Biochemist: The target is a type II toxin-antitoxin system toxin of the PemK/MazF family, from Candidatus Saccharibacteria, and the binder is a 75-residue minibinder.
Target sequence: MEEANLSVEEKRFLEWMERKERIHNVGRLPAISEREVWWVAVGENVGVEINGKSGRLSRPVLVYKKLSKFGFLGIPLTTQEHTGSWYVSFEFQGKMSYAALAQIRVMSVSRLYGNAIGQISRADFKAICKGFDSLYHFDFPAPLE
Starting binder sequence: MNAREAKEAALELVEVMRERVGDHPDALEALDKIEEWLSRTRIDDPEFGLRFFLMQIEALEELLPDMLEEIEREQ

Here is the predicted structure of the unmutated complex.
């Protein structure tokens, strides 16, 4: 039986498990609004999923839709340049940012740090909404007959 | 697994979560809103639809402990 070698990634997974427990135990319920950008503890994830950066394992995330007081649909942001229909680019606080449309997911509000970093413009938010229209259709529903 | 099956699995997970939270009105209301959102979400791209619902299953599995801990604290 070969012994698993503890790599930098394995150490970060263990660190993430400990941090995740602390986030859970604190249980923050900050008030959020659509178009806000927050630092979010996204942690270490699997495969092509976006990981957090730095020692906090965090990344800026756009609040796309508020689902409930517990959760929201979040879109991770990156400053690494991307092209194509899966990303929407915009300038945020003096830097080019890219919204990773394929990585939208339900997120607990307990993952949020501090206060909102800021809010993207209505024009940029509309561009992100339009990007989704070409890929998939999200409705918060009206009942169809 | 396809997108339709993943959506069904996500909705089934919400039902399991309802049983786990019991008769806590606030928790049940949150689960109702999540269920309504998931059930009404339509994603035309089959590949995205599959990834979307699989991702939400993972997110719900992470959310449940947060809900249970809060319910316990209220008691």
């Amino acid at each position: 039986m070969e012994e698993a070698n503890l790599s930098v990634e394995e150490k970060r997974f263990l660190e993430w498990m400990e941090r995740k427990e602390r986030i859970h135990n604190v249980g923050r319920l900050p008030a959020i609004s659509e178009r806000e950008v927050w630092w979010v503890a996204v942690g270490e994830n699997v495969g092509v999923e976006i990981n957090g950066k730095s020692g906090r394992l965090s990344r800026p995330v756009l609040v796309y839709k508020k689902l409930s007081k517990f959760g929201f649909l979040g879109i991770p942001l990156t400053t690494q340049e991307h092209t194509g229909s899966w990303y929407v680019s915009f300038e945020f606080q003096g830097k080019m940012s890219y919204a990773a449309l394929a990585q939208i997911r339900v997120m607990s509000v307990s993952r949020l740090y501090g206060n909102a970093i800021g809010q993207i413009s209505r024009a940029d938010f509309k561009a992100i909404c339009k990007g989704f229209d070409s890929l998939y259709h999200f409705d918060f529903p009206a009942p169809l007959e | 697994m396809n997108a339709r099956e993943a959506k069904e699995a996500a909705l089934e997970l919400v039902e399991v979560m309802r049983e786990r939270v019991g008769d806590h009105p606030d928790a049940l209301e949150a689960l109702d809103k999540i269920e309504e959102w998931l059930s009404r979400t339509r994603i035309d791209d089959p590949e995205f639809g599959l990834r979307f619902f699989l991702m939400q299953i993972e997110a719900l599995e992470e959310l449940l402990p947060d809900m249970l801990e809060e319910i316990e604290r209220e008691q």
Which surfaces meet?

Structural biologist: The binder's helices 2 and 3, and the loop between them, cover a greasy patch on the target: L67, F70, L73, I104, V106, Y136, F138 and F140. Basic residues, K69, R105 and R111, lie around it. All structures here, and all effects on binding, are computed from models; no experiment has tested them. Every mutation is in the binder, and the starting design is the first reference.

Biochemist: Trial 1 is Q56V, on helix 3. What does Q56 do?

Structural biologist: Its side chain hydrogen-bonds to the backbone of the target's V106 and rests on R105. Q56V is predicted to bind worse, so the reference stays. The model finds no reliable position for V56. Valine cannot make that hydrogen bond, which probably explains the loss.

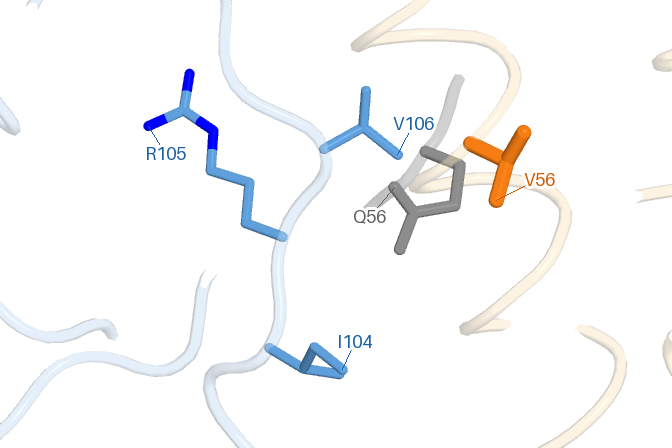
Close-up of Q56V, with the old side chain in gray, the new one in orange and the target's I104, R105 and V106 in blue. Throughout, dashed lines are the polar contacts of just the one model drawn; the discussion ignores those that don't recur across predictions.

Biochemist: Trial 2 puts a large aromatic at the same place, Q56W. Can size make up for the lost amide?

Structural biologist: Apparently not: the modelled interface deteriorates, and the reference is kept. W56 has no dependable placement either. Tryptophan lacks glutamine's amide and is much bulkier, so a poor fit beside R105 and V106 is likely.

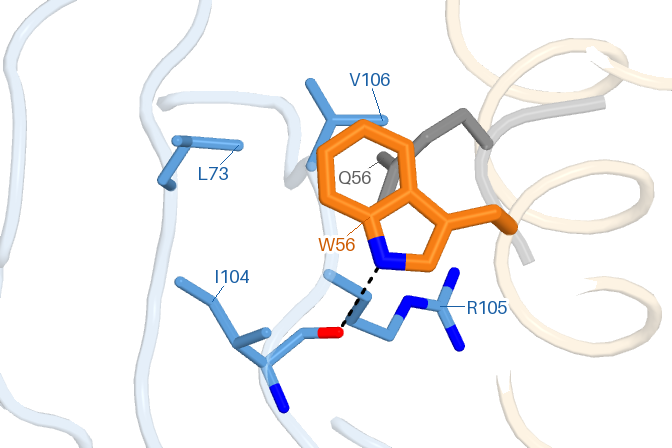
Close-up of Q56W with the target's L73, I104, R105 and V106.

Biochemist: Trial 3 is M55F. M55 lies against the target's Q103 and R105. How does phenylalanine fare there?

Structural biologist: It is computed to be unfavorable, and M55 remains. The pose of F55 is uncertain, so its contacts can't be read. A rigid ring may simply suit this spot less well than methionine's flexible chain.

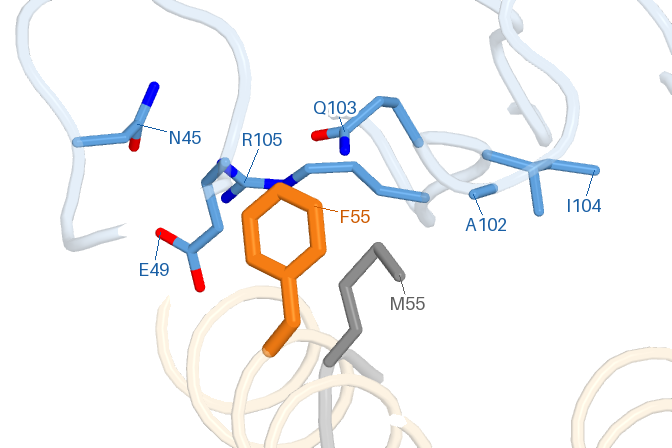
Close-up of M55F with the target's N45, E49, A102, Q103, I104 and R105.

Biochemist: In trial 4, A59G removes a methyl group that touches the target's V106. What does that cost?

Structural biologist: Almost nothing: the prediction is about level with the reference, which stays unchanged. G59 only grazes R105 and V106, and W37 loses V106, but F52 gains I104. Those small shifts may offset each other.

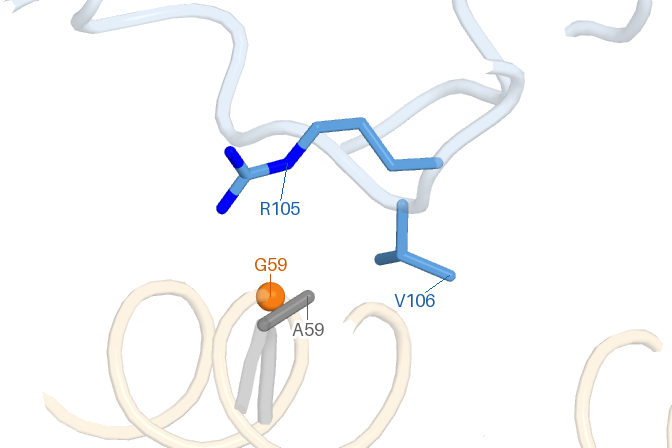
Close-up of A59G with the target's R105 and V106.

Biochemist: Trial 5 joins two mutations, W37I/R42L. What do the old residues hold?

Structural biologist: W37, on helix 2, covers the target's L73, V106 and F140. R42, in the loop, packs against H137 and hydrogen-bonds to it, partly backbone to backbone. The pair is predicted to bind worse and is not carried forward. Neither new side chain is placed with confidence. Isoleucine offers less surface than tryptophan, and leucine lacks arginine's polar group, but the trial can't divide the blame.

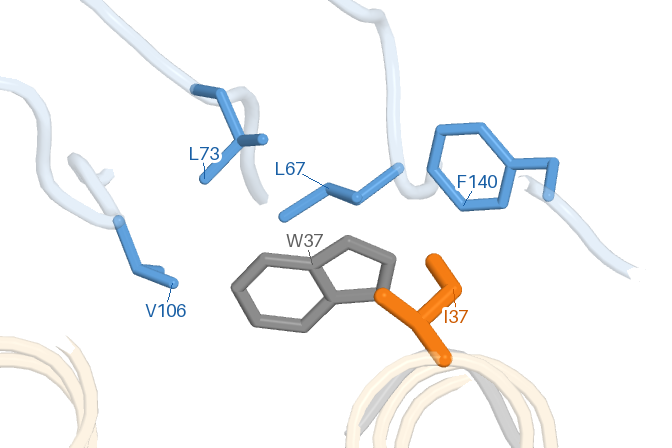
Close-up of W37I, laid onto the earlier design's pose, with the target's L67, L73, V106 and F140.

Biochemist: Trial 6 is T41V, in the same loop, where T41 touches the target's F138. Does losing the hydroxyl matter?

Structural biologist: The modelled interface improves, and V41 enters the reference. It now leans on Y136 instead of F138. Nearby, I34 gains V106, W37 gains I104 and F52 gains Y136. A fully nonpolar side chain probably suits this aromatic surface better.

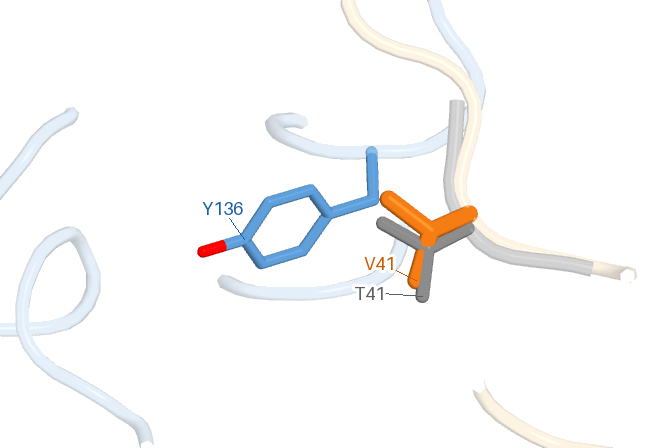
Close-up of T41V, the old binder laid onto the new pose, with the target's Y136.

Biochemist: Trial 7 reverses a charge near the end of helix 2: R40E. Is R40 doing much?

Structural biologist: It has only a marginal contact with the target's H137. Even so, R40E is computed to be unfavorable, and R40 stays. E40 has no clear position. The target's acidic D139 is close by, so a negative charge may be unwelcome.

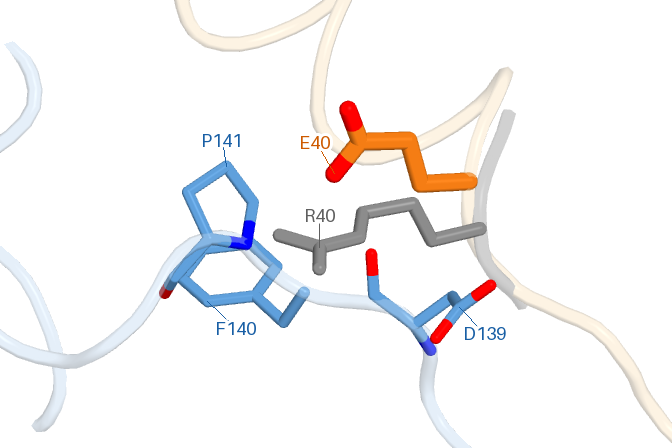
Close-up of R40E with the target's D139, F140 and P141.

Biochemist: Trial 8 returns to position 56 and adds a second site: Q56Y/D66V. What would be given up?

Structural biologist: In the current reference, Q56 hydrogen-bonds to the backbone of the target's I104 and V106 and packs on R105, while D66 hydrogen-bonds to H24 and S108. The double mutant is predicted to bind far worse, and is dropped. Neither new residue is modelled confidently. Valine can't replace the hydrogen bonds of D66, and tyrosine has no amide, yet their shares can't be separated.

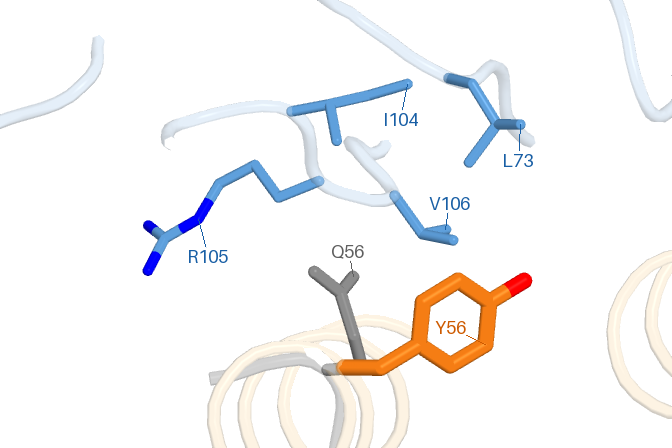
Close-up of Q56Y with the target's L73, I104, R105 and V106.

Biochemist: Trial 9 tests W37 by itself with W37Y, which keeps an aromatic ring. Is a ring enough?

Structural biologist: W37 covers the target's L73 and I104, and W37Y is computed to be strongly unfavorable. The reference keeps tryptophan. Y37 has no trustworthy pose. Tyrosine is smaller and more polar, so it probably fills this greasy site less well.

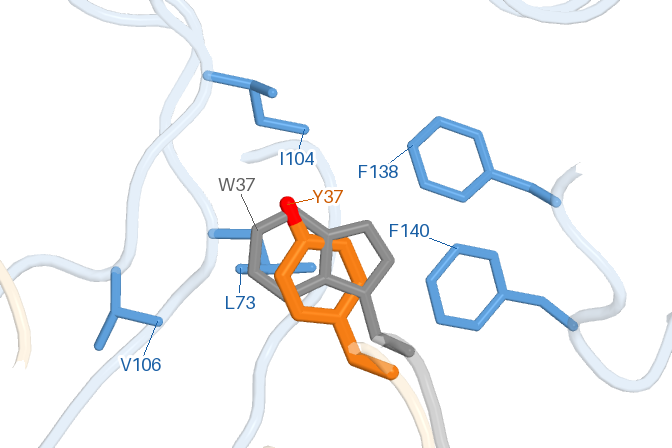
Close-up of W37Y with the target's L73, I104, V106, F138 and F140.

Biochemist: Trial 10 is subtle: E29D, the same charge on a shorter chain. What does E29 reach?

Structural biologist: Only the edge of the target's L67, and D29 does the same. Still, the modelled interface deteriorates, so E29 stays. I34 loses its contact with V106 along the way. The shorter side chain may shift the helix slightly, though the contacts don't settle it.

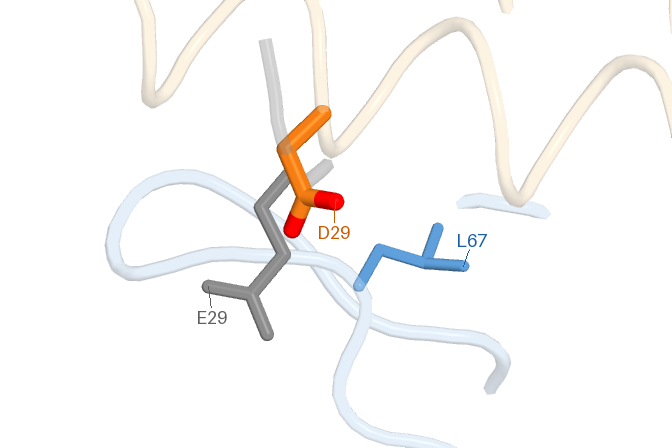
Close-up of E29D with the target's L67.

Biochemist: Trial 11 pairs H24D with F48Q. H24 touches the target's F70, and F48 sits on W86, A102 and Y136. What happens when both become more polar?

Structural biologist: The pair is predicted to bind far better, and both mutations join the reference. D24 keeps F70; Q48 keeps only W86. F52 loses Y136, but D26 and A27 now reach F70, and R40 meets D139. The gains around F70 may outweigh the losses around Y136, but which mutation deserves credit is unknown.

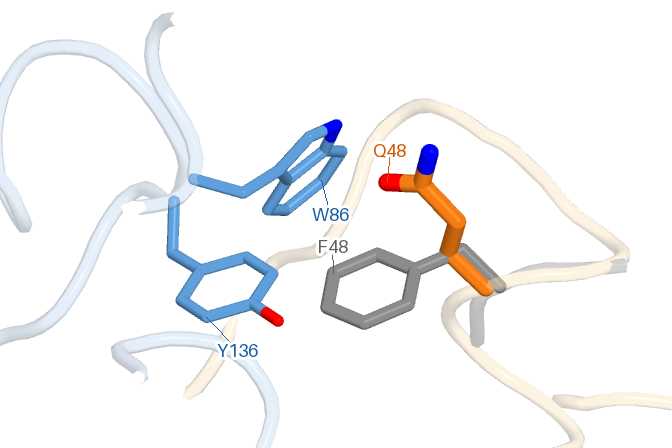
Close-up of F48Q, the old binder laid onto the new pose, with the target's W86 and Y136.

Biochemist: Trial 12 is L63G, on helix 3, where L63 rests on the target's S108. How much does that side chain count?

Structural biologist: A great deal, it seems: L63G is computed to be strongly unfavorable, and leucine stays. G63 isn't confidently placed. Glycine has no side chain to fill the space, which is the likeliest reason.

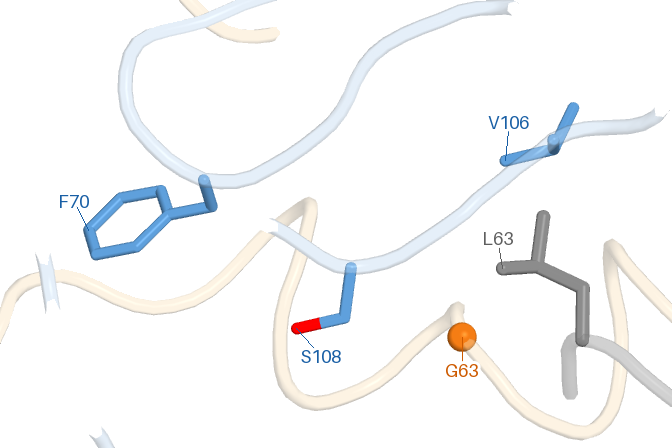
Close-up of L63G with the target's F70, V106 and S108.

Biochemist: Trial 13 combines R42Q/E58D. What are those two doing now?

Structural biologist: R42 packs on the target's H137 and pairs with it backbone to backbone; E58 has no lasting contact. Together the mutations make the modelled interface much worse, and the reference is unchanged. Q42 keeps the backbone hydrogen bond but not the packing, and D58 is as idle as E58. Losing arginine's length and charge may matter, though this pair doesn't isolate it.

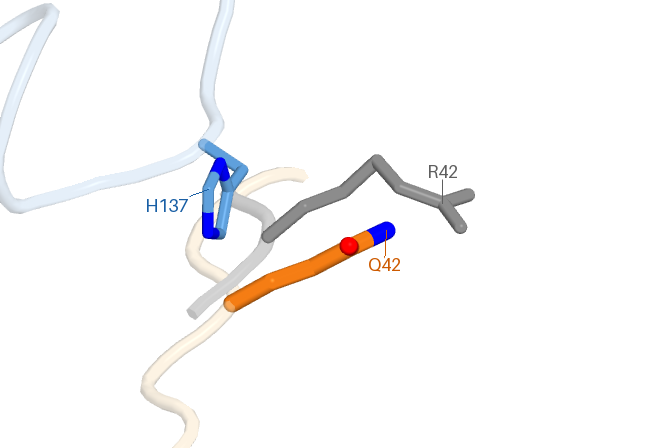
Close-up of R42Q with the target's H137.

Biochemist: Trial 14 repeats A59G, now alongside V41, D24 and Q48. A59 again touches the target's V106. Does the new setting change the answer?

Structural biologist: It does. A59G is now predicted to bind better, and G59 is carried forward. Yet G59 merely skims R105 and V106, and R42 loses its packing on H137. The contacts don't explain the gain; the benefit appears to depend on the surrounding sequence.

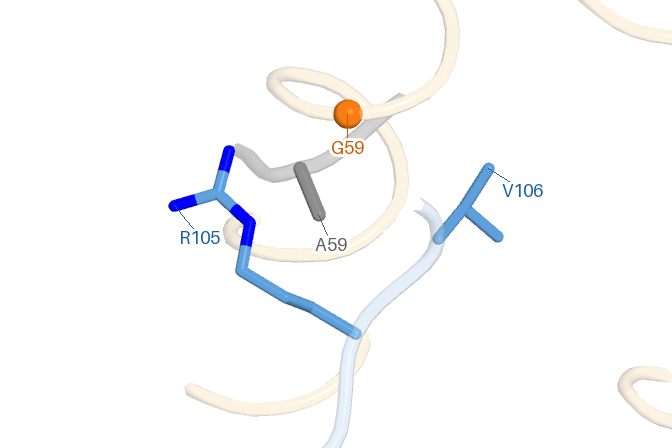
Close-up of A59G in trial 14 with the target's R105 and V106.

Biochemist: Trial 15 is next door: L60M. Does L60 touch the target at all?

Structural biologist: Not steadily. The mutation is computed to be favorable, and M60 joins the reference. It reaches the target's V106, as L63 now does too, while R42 pairs with Y136 backbone to backbone. V41 moves from F138 to Y136, and D66 loses S110. Methionine's longer, flexible chain probably helps it reach V106.

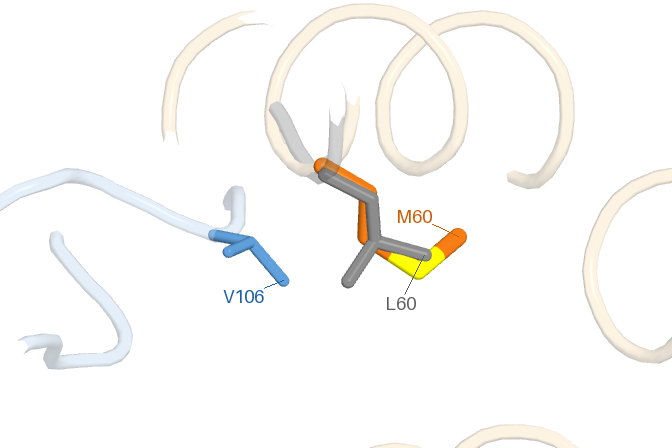
Close-up of L60M with the target's V106.

Biochemist: Trial 16 is R73E, near the end of helix 3. R73 just brushes the target's N25 and V26. Does its charge matter?

Structural biologist: The prediction is worse binding, so R73 stays. E73 makes no stable contact. D66 regains S110, but D26 loses its backbone hydrogen bond to S68 and, like A27, its packing on F70. Losing the positive charge may be responsible, though so slight a contact makes that tentative.

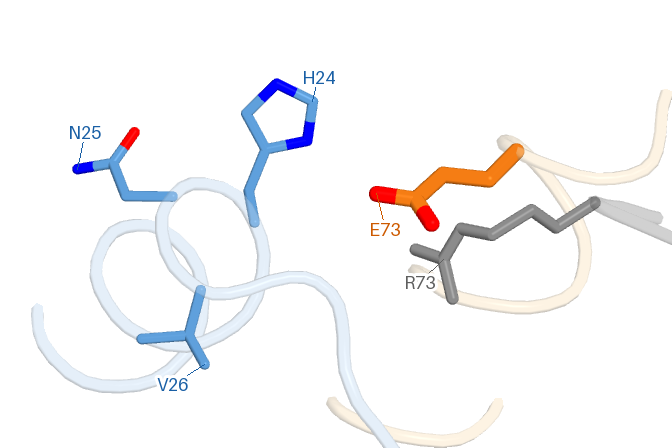
Close-up of R73E with the target's H24, N25 and V26.

Biochemist: Trial 17 is D44S, in the loop, where D44 barely meets the target's H137. Is anything lost?

Structural biologist: Little changes: the prediction roughly matches the reference, which keeps D44. S44 has no firm contact, and since D44 had hardly any, a neutral result is unsurprising.

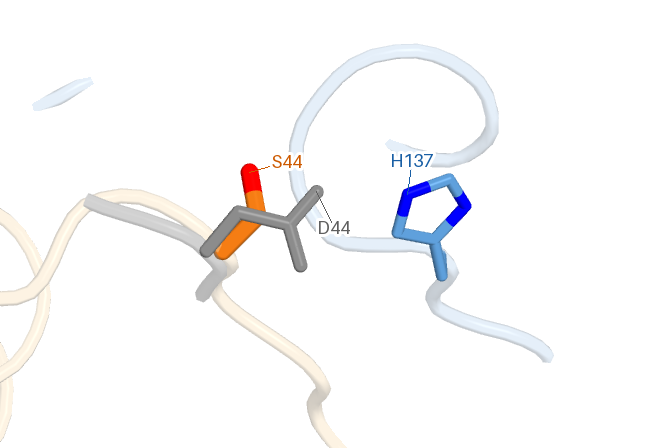
Close-up of D44S with the target's H137.

Biochemist: Trial 18 goes back to 73 with a neutral, greasy residue, R73L. Would that sit better by the target's N25 and V26?

Structural biologist: No, the modelled interface deteriorates sharply, and arginine is retained. L73 finds no steady partner. D66 regains S110, but D26 loses its bond to S68, A27 loses F70 and R42 loses its backbone pairing with Y136. Like R73E, this removes a positive charge, the simplest shared explanation.

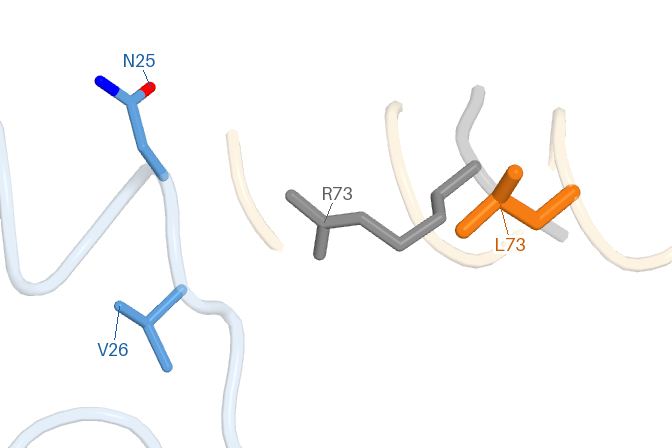
Close-up of R73L with the target's N25 and V26.

Biochemist: Trial 19 is M55L. M55 still lies on the target's Q103 and R105. Can leucine stand in?

Structural biologist: Nearly perfectly: it is predicted to bind about as well as the reference, which keeps methionine. L55 holds the same two residues. R42's backbone pairing switches from Y136 to H137, and Q48 gains a hydrogen bond to Y136. Both side chains are flexible and nonpolar, which probably makes them interchangeable here.

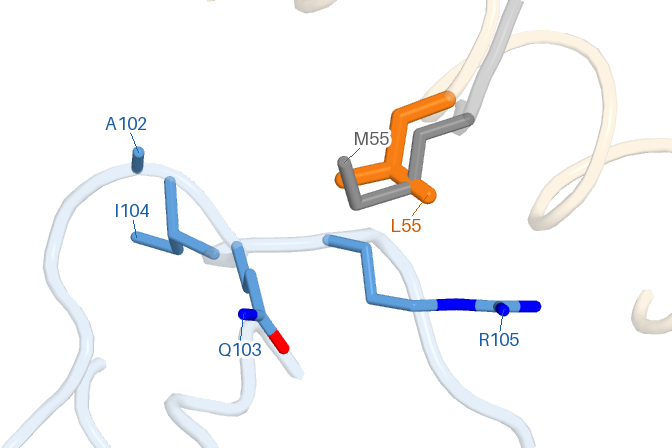
Close-up of M55L with the target's A102, Q103, I104 and R105.

Biochemist: Which design is best overall?

Structural biologist: The one carrying H24D/T41V/F48Q/A59G/L60M, predicted to bind far better than the start.
Final binder sequence: MNAREAKEAALELVEVMRERVGDDPDALEALDKIEEWLSRVRIDDPEQGLRFFLMQIEGMEELLPDMLEEIEREQ

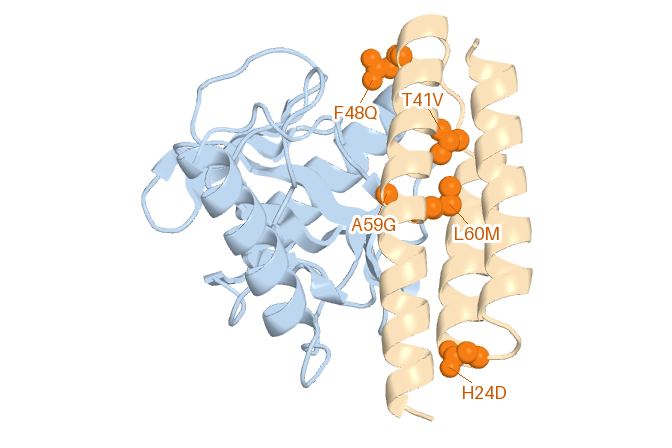
The whole final complex, with the target in pale blue, the binder in pale orange and the side chains that differ from the start as orange spheres.

Biochemist: So what does this target want from a binder?

Structural biologist: The predictions favor a greasy core with polar residues placed precisely around it. Position 37 wants tryptophan over the target's L73, I104, F138 and F140; tyrosine is much worse. Position 63 wants leucine against F70, V106 and S108, not glycine. Valine suits 41, methionine suits 60, and 55 accepts methionine or leucine but not phenylalanine.

Biochemist: And the polar positions?

Structural biologist: Q56 should stay, since its side chain bonds to the backbone of I104 and V106 and every replacement scores worse, though tyrosine came with D66V. D66 probably deserves keeping for S108 and R111, and E62 faces R105. Arginine is favored at 73 and over glutamate at 40; at 42 it looks useful, but was only changed in pairs. Aspartate at 24 and glutamine at 48 are favored together, not proven singly. Glycine at 59 helps only in the later setting. What to avoid is shrinking W37 or L63, trading away Q56, or removing the positive charge at 73.